The target is an alpha/beta fold hydrolase from Nocardia jiangxiensis, or possibly one domain of it. Its binding site spans helices and loops, where a hydrophobic patch lies among acidic side chains, near an arginine-rich tail.

Target sequence: MRFVLVHGGFHGAWCWGRTISELRQLGHDAIAIDLPGHGDRRDQRSTLSDRRDAIVEAVEPGDVLVGHSSGGYDITVAADVIPELLRHLVYLAASLPLEGRTLLEATGGALRVKRAMDRSRT

The binder is a nanobody, starting from: QVQLVESGGGLVQAGGSLRLSCAASGFDFDILLYAWYRQAPGKEREWVAAILSSKRIIKYADSVKGRFTISRDNAKNTVYLQMNSLKPEDTAVYYCYVHTGDTYWGQGTQVTVSA

The two are predicted to dock like this:
């Protein structure tokens, strides 16, 4: 599986180094992103729409989207745009650094992402 | 009244092309995203392509990447799907989809690709 790792407040992509290394050792792929206003993007505007678009741009079909702390809000907003891009959403409240096996265990019981509201309007 | 009207479906031989259109009307608010979905008989509806209104972010399902192109014309409130190198497995009803915070579906247009 490919994991897209989204940091919480006051963090950046840098907080995932151990997790990425351990996921790769377990035969998975992973990337960490910086949200606008954080990490390498710290000088960028950081509206909700900007953060949503950064996540949507980074994901590929079949990705697992992981949000830590307040990053859980951002991944929820992004997933609502095209839920079909995503295999699973994983919400983490645990302290970082996080072991790769612990993340895989949290993912193993996750359901496929489905549209939370499938309403037709005419 | 919100309306989505698809057109451009039909019968085509494998390797051929079709261009789908979806005209959107009756929206009082900004459209976040246009997308195309499809549903083959006996299968669940699947996502095909999407285009976000901001930053021109475009995404494709792996099964159509390199063959299909989504685009839009803001002046006409219309989204397009150019379908090239069509295969029999592309046979489906194609639905226009609009996301504004709420979601809206067209009635669908049939695409049939013969061997």
């Amino acid at each position: 599986m490919r994991f897209v790792l989204v940091h919480g407040g006051f963090h950046g992509a840098w907080c995932w180094g151990r997790t990425i290394s351990e996921l790769r050792q377990l035969g998975h792929d992973a990337i960490a992103i910086d949200l606008p206003g954080h990490g390498d993007r710290r000088d960028q505007r950081s509206t909700l729409s900007d953060r949503r678009d950064a996540i949507v741009e980074a994901v590929e079909p079949g990705d697992v989207l992981v949000g830590h702390s307040s990053g859980g809000y951002d991944i929820t907003v992004a997933a609502d745009v095209i839920p079909e891009l995503l295999r699973h959403l994983v919400y983490l409240a645990a302290s970082l650094p996080l072991e790769g096996r612990t993340l895989l265990e949290a993912t193993g019981g996750a359901l496929r992402v489905k549209r939370a509201m499938d309403r037709s309007r005419t | 009244q919100v309306q989505l009207v698809e057109s451009g479906g039909g019968l085509v031989q494998a390797g051929g092309s079709l261009r789908l259109s979806c005209a959107a009307s009756g929206f009082d608010f900004d459209i976040l995203l246009y997308a195309w979905y499809r549903q083959a008989p006996g299968k669940e509806r699947e996502w095909v392509a999407a285009i976000l209104s901001s930053k021109r972010i475009i995404k494709y399902a792996d099964s159509v990447k390199g063959r299909f192109t989504i685009s839009r014309d803001n002046a006409k409130n219309t989204v397009y799907l150019q379908m090239n190198s069509l295969k029999p497995e592309d046979t489906a009803v194609y639905y226009c989809y609009v996301h504004t915070g709420d979601t809206y579906w067209g009635q669908g247009t049939q695409v049939t690709v013969s061997a």

Numbering runs sequentially along each chain and follows no antibody scheme. All structures and shifts in binding here come from computation, not experiment.

## Step 1: Leu33 and Tyr97

Changing the binder's leucine 33 to phenylalanine and tyrosine 97 to histidine is expected to hurt. Leu33 rests against the target's Val81 and Ile82, while Tyr97 hydrogen-bonds to its Arg115. The variant has no reliable placement, so the cause is unclear. The starting design remains the current lead.

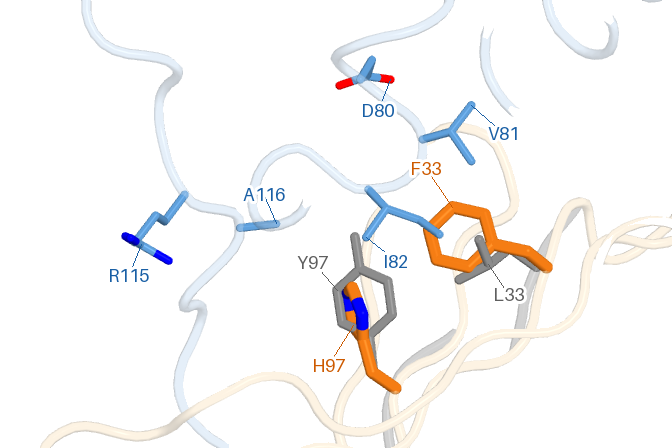
Leucine 33 to phenylalanine and tyrosine 97 to histidine, with old side chains gray, new ones orange, and target residues including Val81, Ile82 and Arg115 blue. In every panel, a dashed line is a polar contact in that particular model; a bond that most other predictions lack is treated as absent in the text.

## Step 2: Lys59 and Asp102

With lysine 59 to histidine and aspartate 102 to isoleucine, the nanobody is predicted to bind far worse. Lys59 hydrogen-bonds to the target's backbone at Val56, Glu57 and Val59, whereas Asp102 only grazes its Arg121. The new arrangement is uncertain, but histidine may lack lysine's reach.

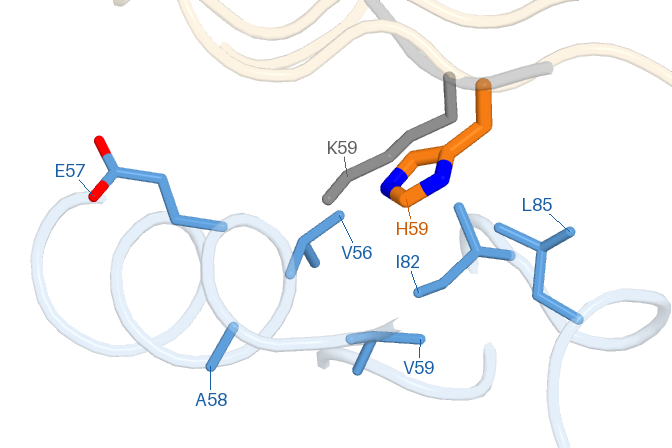
Lysine 59 to histidine, with target Val56, Glu57 and Val59.

## Step 3: Lys55 and Thr103

Lysine 55 to serine, paired with threonine 103 to aspartate, is expected to help. Position 55 gives up a salt bridge to target Asp50, and Asp103 just brushes target Arg119. These contacts don't explain the gain, though a negative charge may suit the arginine-rich tail. Both changes carry forward.

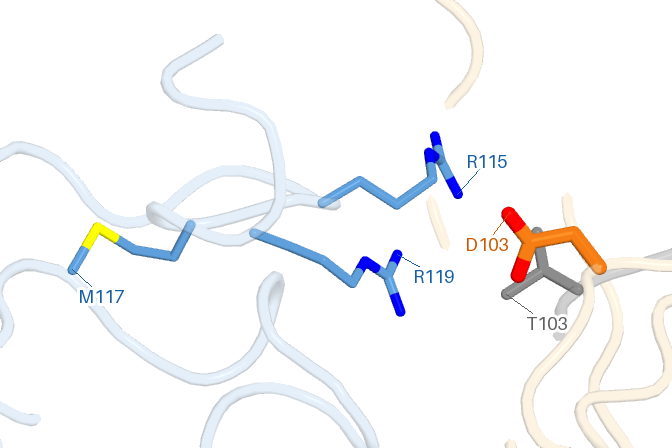
Threonine 103 to aspartate, with target Arg115, Met117 and Arg119.

## Step 4: Ser54, Ser55 and Ile57

Serine 54 to threonine, serine 55 to aspartate and isoleucine 57 to valine are together expected to hurt badly. All three original residues meet target Asp53, Ser54 through a hydrogen bond. An added acid could repel it, though there is no dependable structure to check.

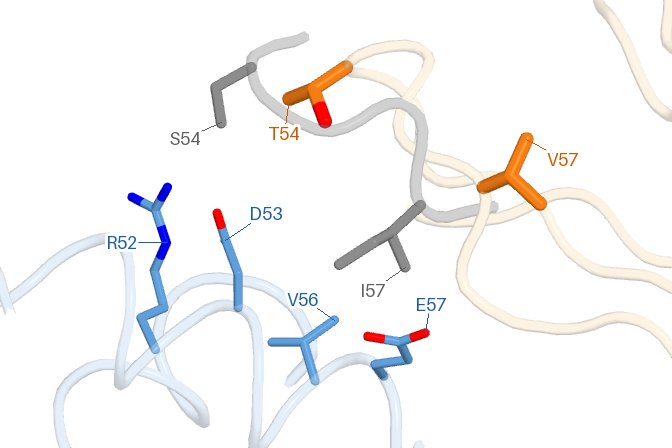
Isoleucine 57 to valine and serine 54 to threonine, with target Asp53 and Glu57.

## Step 5: Ala50 and Ser55

A variant with alanine 50 to isoleucine and serine 55 to leucine is predicted to bind much worse. Ala50 sits against target Ile82, and Ser55 skims target Asp53. The new contacts are unresolved, but larger hydrophobic groups might crowd the first spot or mismatch the second.

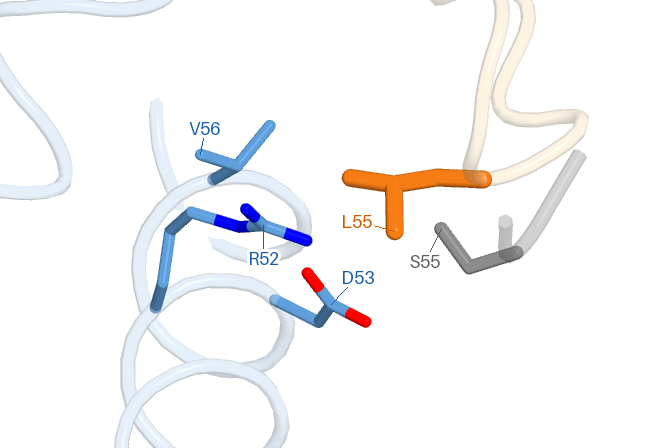
Serine 55 to leucine, with target Arg52, Asp53 and Val56.

## Step 6: Tyr34 and His99

Changing tyrosine 34 to methionine and histidine 99 to lysine is expected to help. His99 hydrogen-bonds to target Asp80; lysine forms a salt bridge there and also lies against target Val81. That pairing plausibly outweighs repulsion from the target's nearby Arg119. Position 34 makes no lasting contact either way, but could act indirectly. Both changes join the current lead.

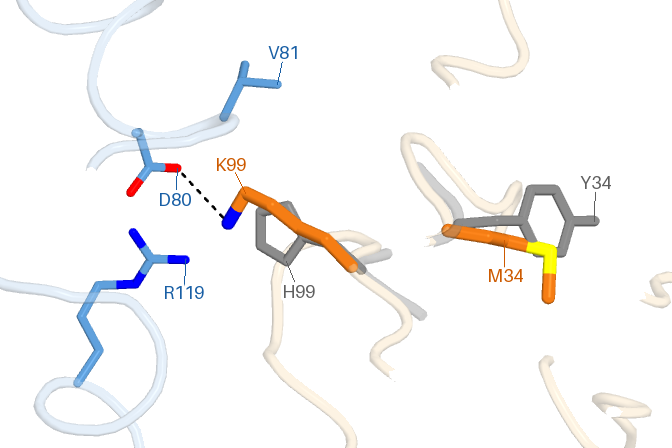
Histidine 99 to lysine and tyrosine 34 to methionine, with target Asp80, Val81 and Arg119.

## Step 7: Phe29, Asp30 and Leu32

With phenylalanine 29 to serine, aspartate 30 to proline and leucine 32 to isoleucine, the design is predicted to bind better. All lie in CDR1, the first binding loop. Positions 29 and 30 have no consistent target partner, and position 32 trades packing against target Val81 for a glancing touch on its Arg52.

Elsewhere, the binder's Tyr37 and Arg45 gain hydrogen bonds to target Arg119, while some packing is lost. The altered loop may let the nanobody settle differently. All three changes are kept.

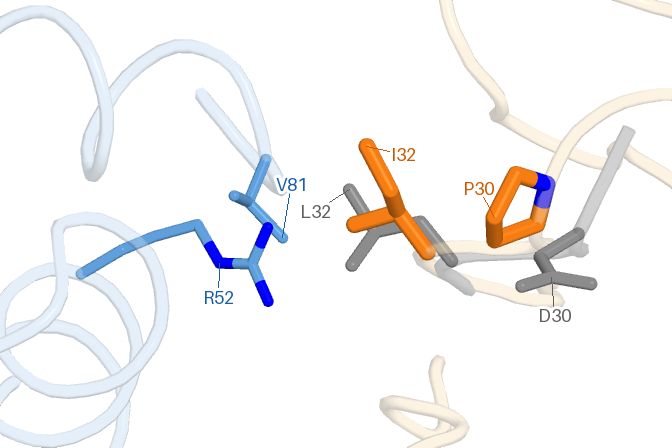
Leucine 32 to isoleucine and aspartate 30 to proline, with target Arg52 and Val81.

## Step 8: Asp28 and Ile57

Aspartate 28 to threonine plus isoleucine 57 to valine is expected to hurt. Position 28 stays off the interface, while the shorter valine keeps target Glu57 but loses Asp53. The backbones of binder Arg45 and Trp47 also lose hydrogen bonds to target Ser120, which may contribute.

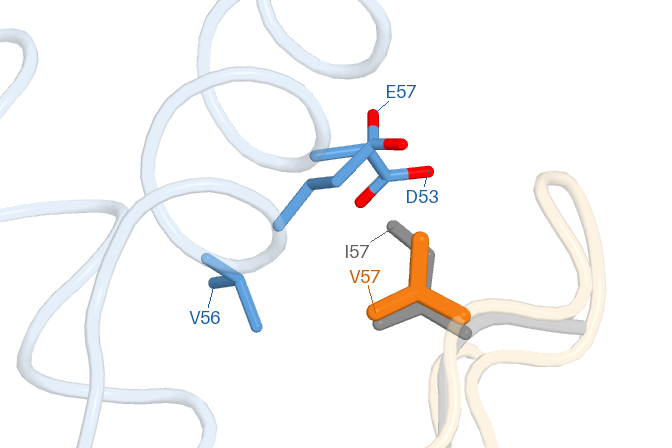
Isoleucine 57 to valine, with target Asp53, Val56 and Glu57.

## Step 9: Ile32 and Ser53

Isoleucine 32 to valine and serine 53 to leucine leave predicted binding about the same. Either residue at 32 only grazes target Arg52, and neither at 53 holds a contact, so little seems at stake. The current lead stands.

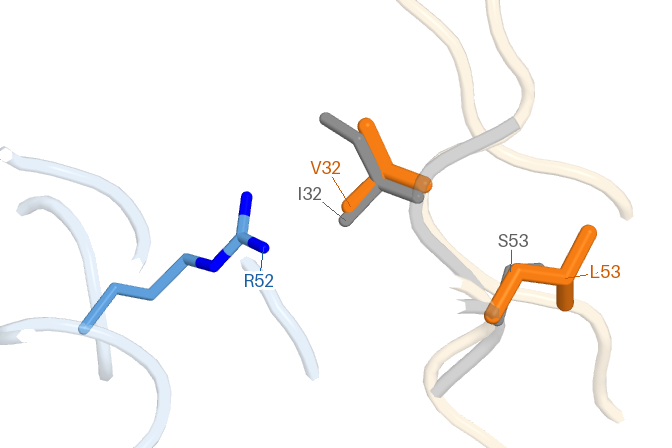
Isoleucine 32 to valine and serine 53 to leucine, with target Arg52.

## Step 10: Ser54 and Tyr97

Serine 54 to alanine with tyrosine 97 to phenylalanine is expected to make little difference. Removing both hydroxyls costs hydrogen bonds to target Asp53 and Arg119, but the ring still leans on that arginine. Those bonds appear dispensable, perhaps because water competes for them. Neither change is kept.

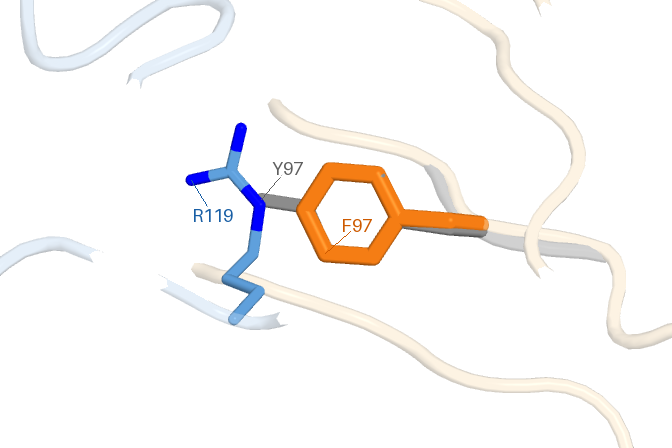
Tyrosine 97 to phenylalanine, with target Arg119.

## Step 11: Ser54 and Lys59

After serine 54 to glycine and lysine 59 to glycine, the nanobody is predicted to bind far worse. It cannot be placed reliably. In the current lead, Lys59 bonds to the target's backbone, lies along its Ile82 and Leu85, and pairs with its Glu60. Since step 10 tolerates losing Ser54's hydroxyl, the missing lysine is the likelier cause, though glycines could also loosen the loop.

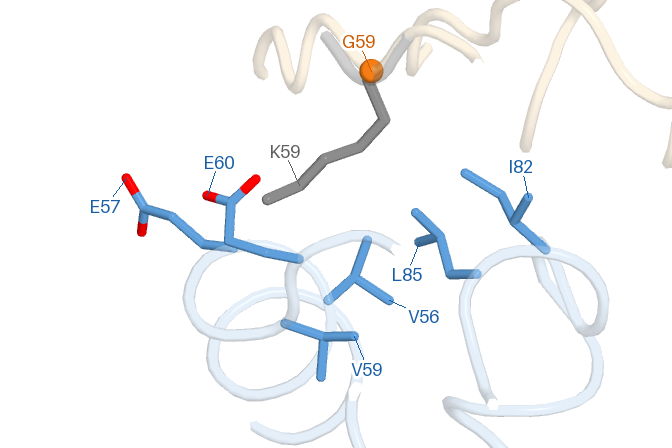
Lysine 59 to glycine, overlaid on the earlier design's pose, with target Glu60, Ile82 and Leu85.

## Step 12: Leu33 and Ile57

Leucine 33 to methionine and isoleucine 57 to valine are expected to be roughly neutral together. Methionine keeps target Val81 but loses Ile82, and valine again loses target Asp53. Binder Trp47 drops its bond to target Ser120, but Arg45 keeps its own, possibly explaining the difference from step 8. The current lead is unchanged.

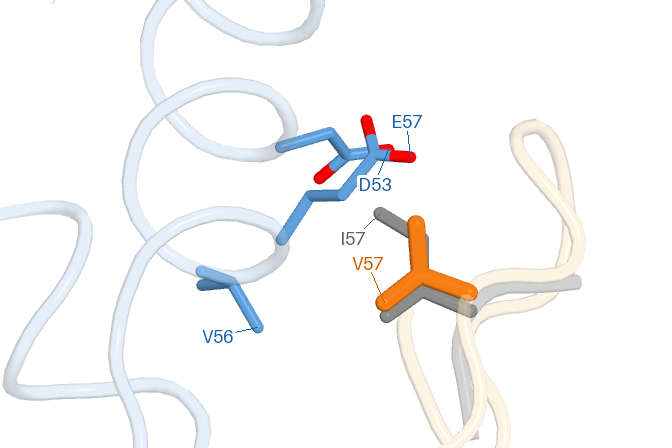
Isoleucine 57 to valine, shown with target Asp53, Val56 and Glu57.

## Step 13: Ser53, Ile57 and Thr100

Combining serine 53 to leucine, isoleucine 57 to valine and threonine 100 to serine is expected to hurt. Positions 53 and 100 have no stable target contact. As in step 8, valine loses target Asp53, and both Arg45 and Trp47 lose their bonds to target Ser120, suggesting that the hold on the tail matters.

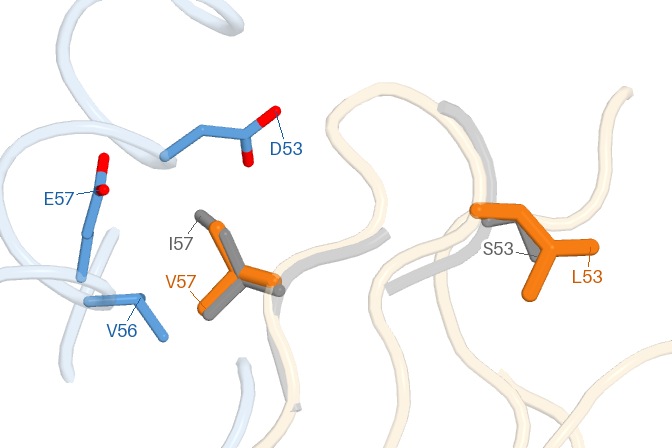
Isoleucine 57 to valine and serine 53 to leucine, with target Asp53, Val56 and Glu57.

## Step 14: Lys59 and Tyr97

With lysine 59 to phenylalanine and tyrosine 97 to tryptophan, the design is predicted to bind much worse. No trustworthy complex emerges. Phenylalanine cannot supply lysine's hydrogen bonds or salt bridge, and tryptophan may fit poorly against target Arg119.

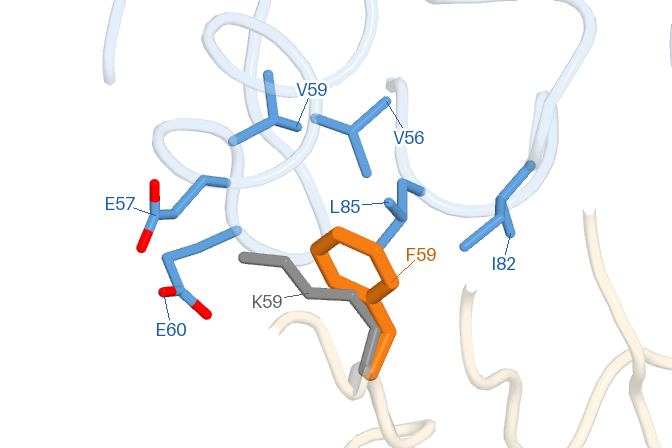
Lysine 59 to phenylalanine, overlaid on the earlier design's pose, with target Val56, Glu57 and Glu60.

## Step 15: Ile32, Ile57 and Tyr97

Isoleucine 32 to valine, isoleucine 57 to phenylalanine and tyrosine 97 to tryptophan are expected to hurt greatly. The nanobody shifts, bringing Val32 against target Arg52 and Val81, Phe57 against target Val56, and Trp97 against target Ala116. New salt bridges form, but binder Leu33 leaves target Ile82 and binder Tyr37 leaves target Arg119. The bulkier rings may be displacing the interface.

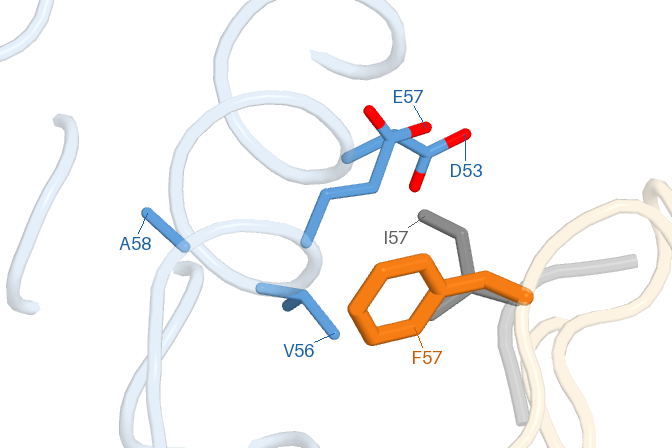
Isoleucine 57 to phenylalanine, with target Asp53, Val56 and Glu57.

## Step 16: Ser54, Lys59 and Tyr97

A variant carrying serine 54 to glutamate, lysine 59 to tyrosine and tyrosine 97 to aspartate is predicted to bind far worse. Its placement is uncertain. Losing Lys59's network, putting an acid near target Asp53 and removing the ring beside target Arg119 could each contribute.

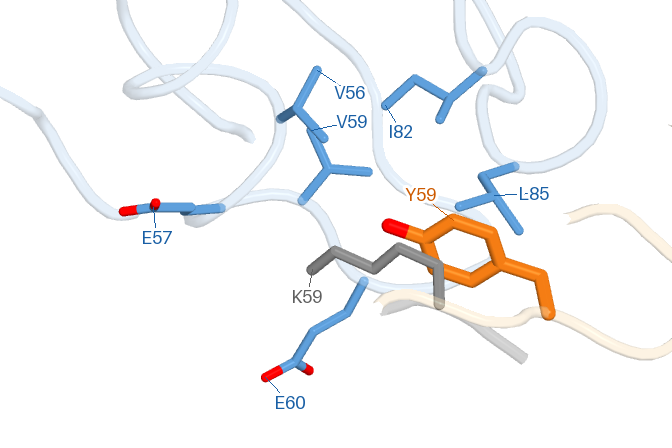
Lysine 59 to tyrosine, with target Val56, Glu57 and Glu60.

## What this target wants

The best design is the one from step 7, carrying the changes of steps 3, 6 and 7. It is predicted to bind far better than the start, with moderate confidence in the modelled interface.

Final sequence: QVQLVESGGGLVQAGGSLRLSCAASGFDSPIILMAWYRQAPGKEREWVAAILSSSRIIKYADSVKGRFTISRDNAKNTVYLQMNSLKPEDTAVYYCYVKTGDDYWGQGTQVTVSA

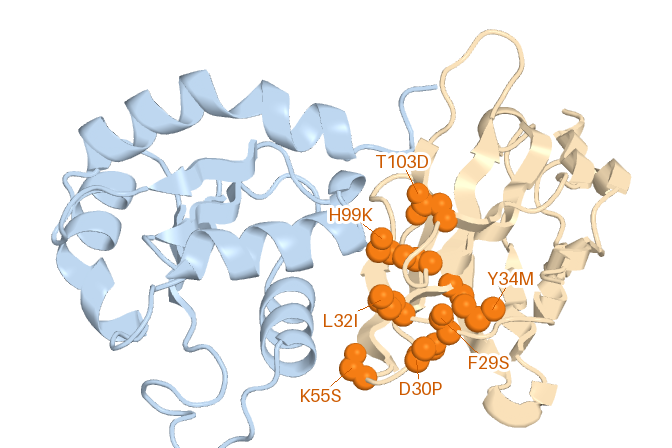
The final complex, with the target pale blue, the binder pale orange and side chains that differ from the start as orange spheres.

The predictions favor a hydrophobic center, with the binder's Leu33, Trp47, Ala50 and Leu52 covering the target's Val81, Ile82 and Leu85. Around it, they favor lysines at 59 and 99 facing target Glu60 and Asp80, small uncharged residues at 54 and 55 beside target Asp53, and isoleucine at 57. The target's tail is best held by binder Tyr37 and a tyrosine or phenylalanine at 97 against its Arg119, with the backbone of binder Arg45 bonded to its Ser120.

They disfavor replacing Lys59, adding acids near target Asp53, and adding bulk at 50, 57 or 97. Because every step combines changes, these preferences for individual positions remain inferences.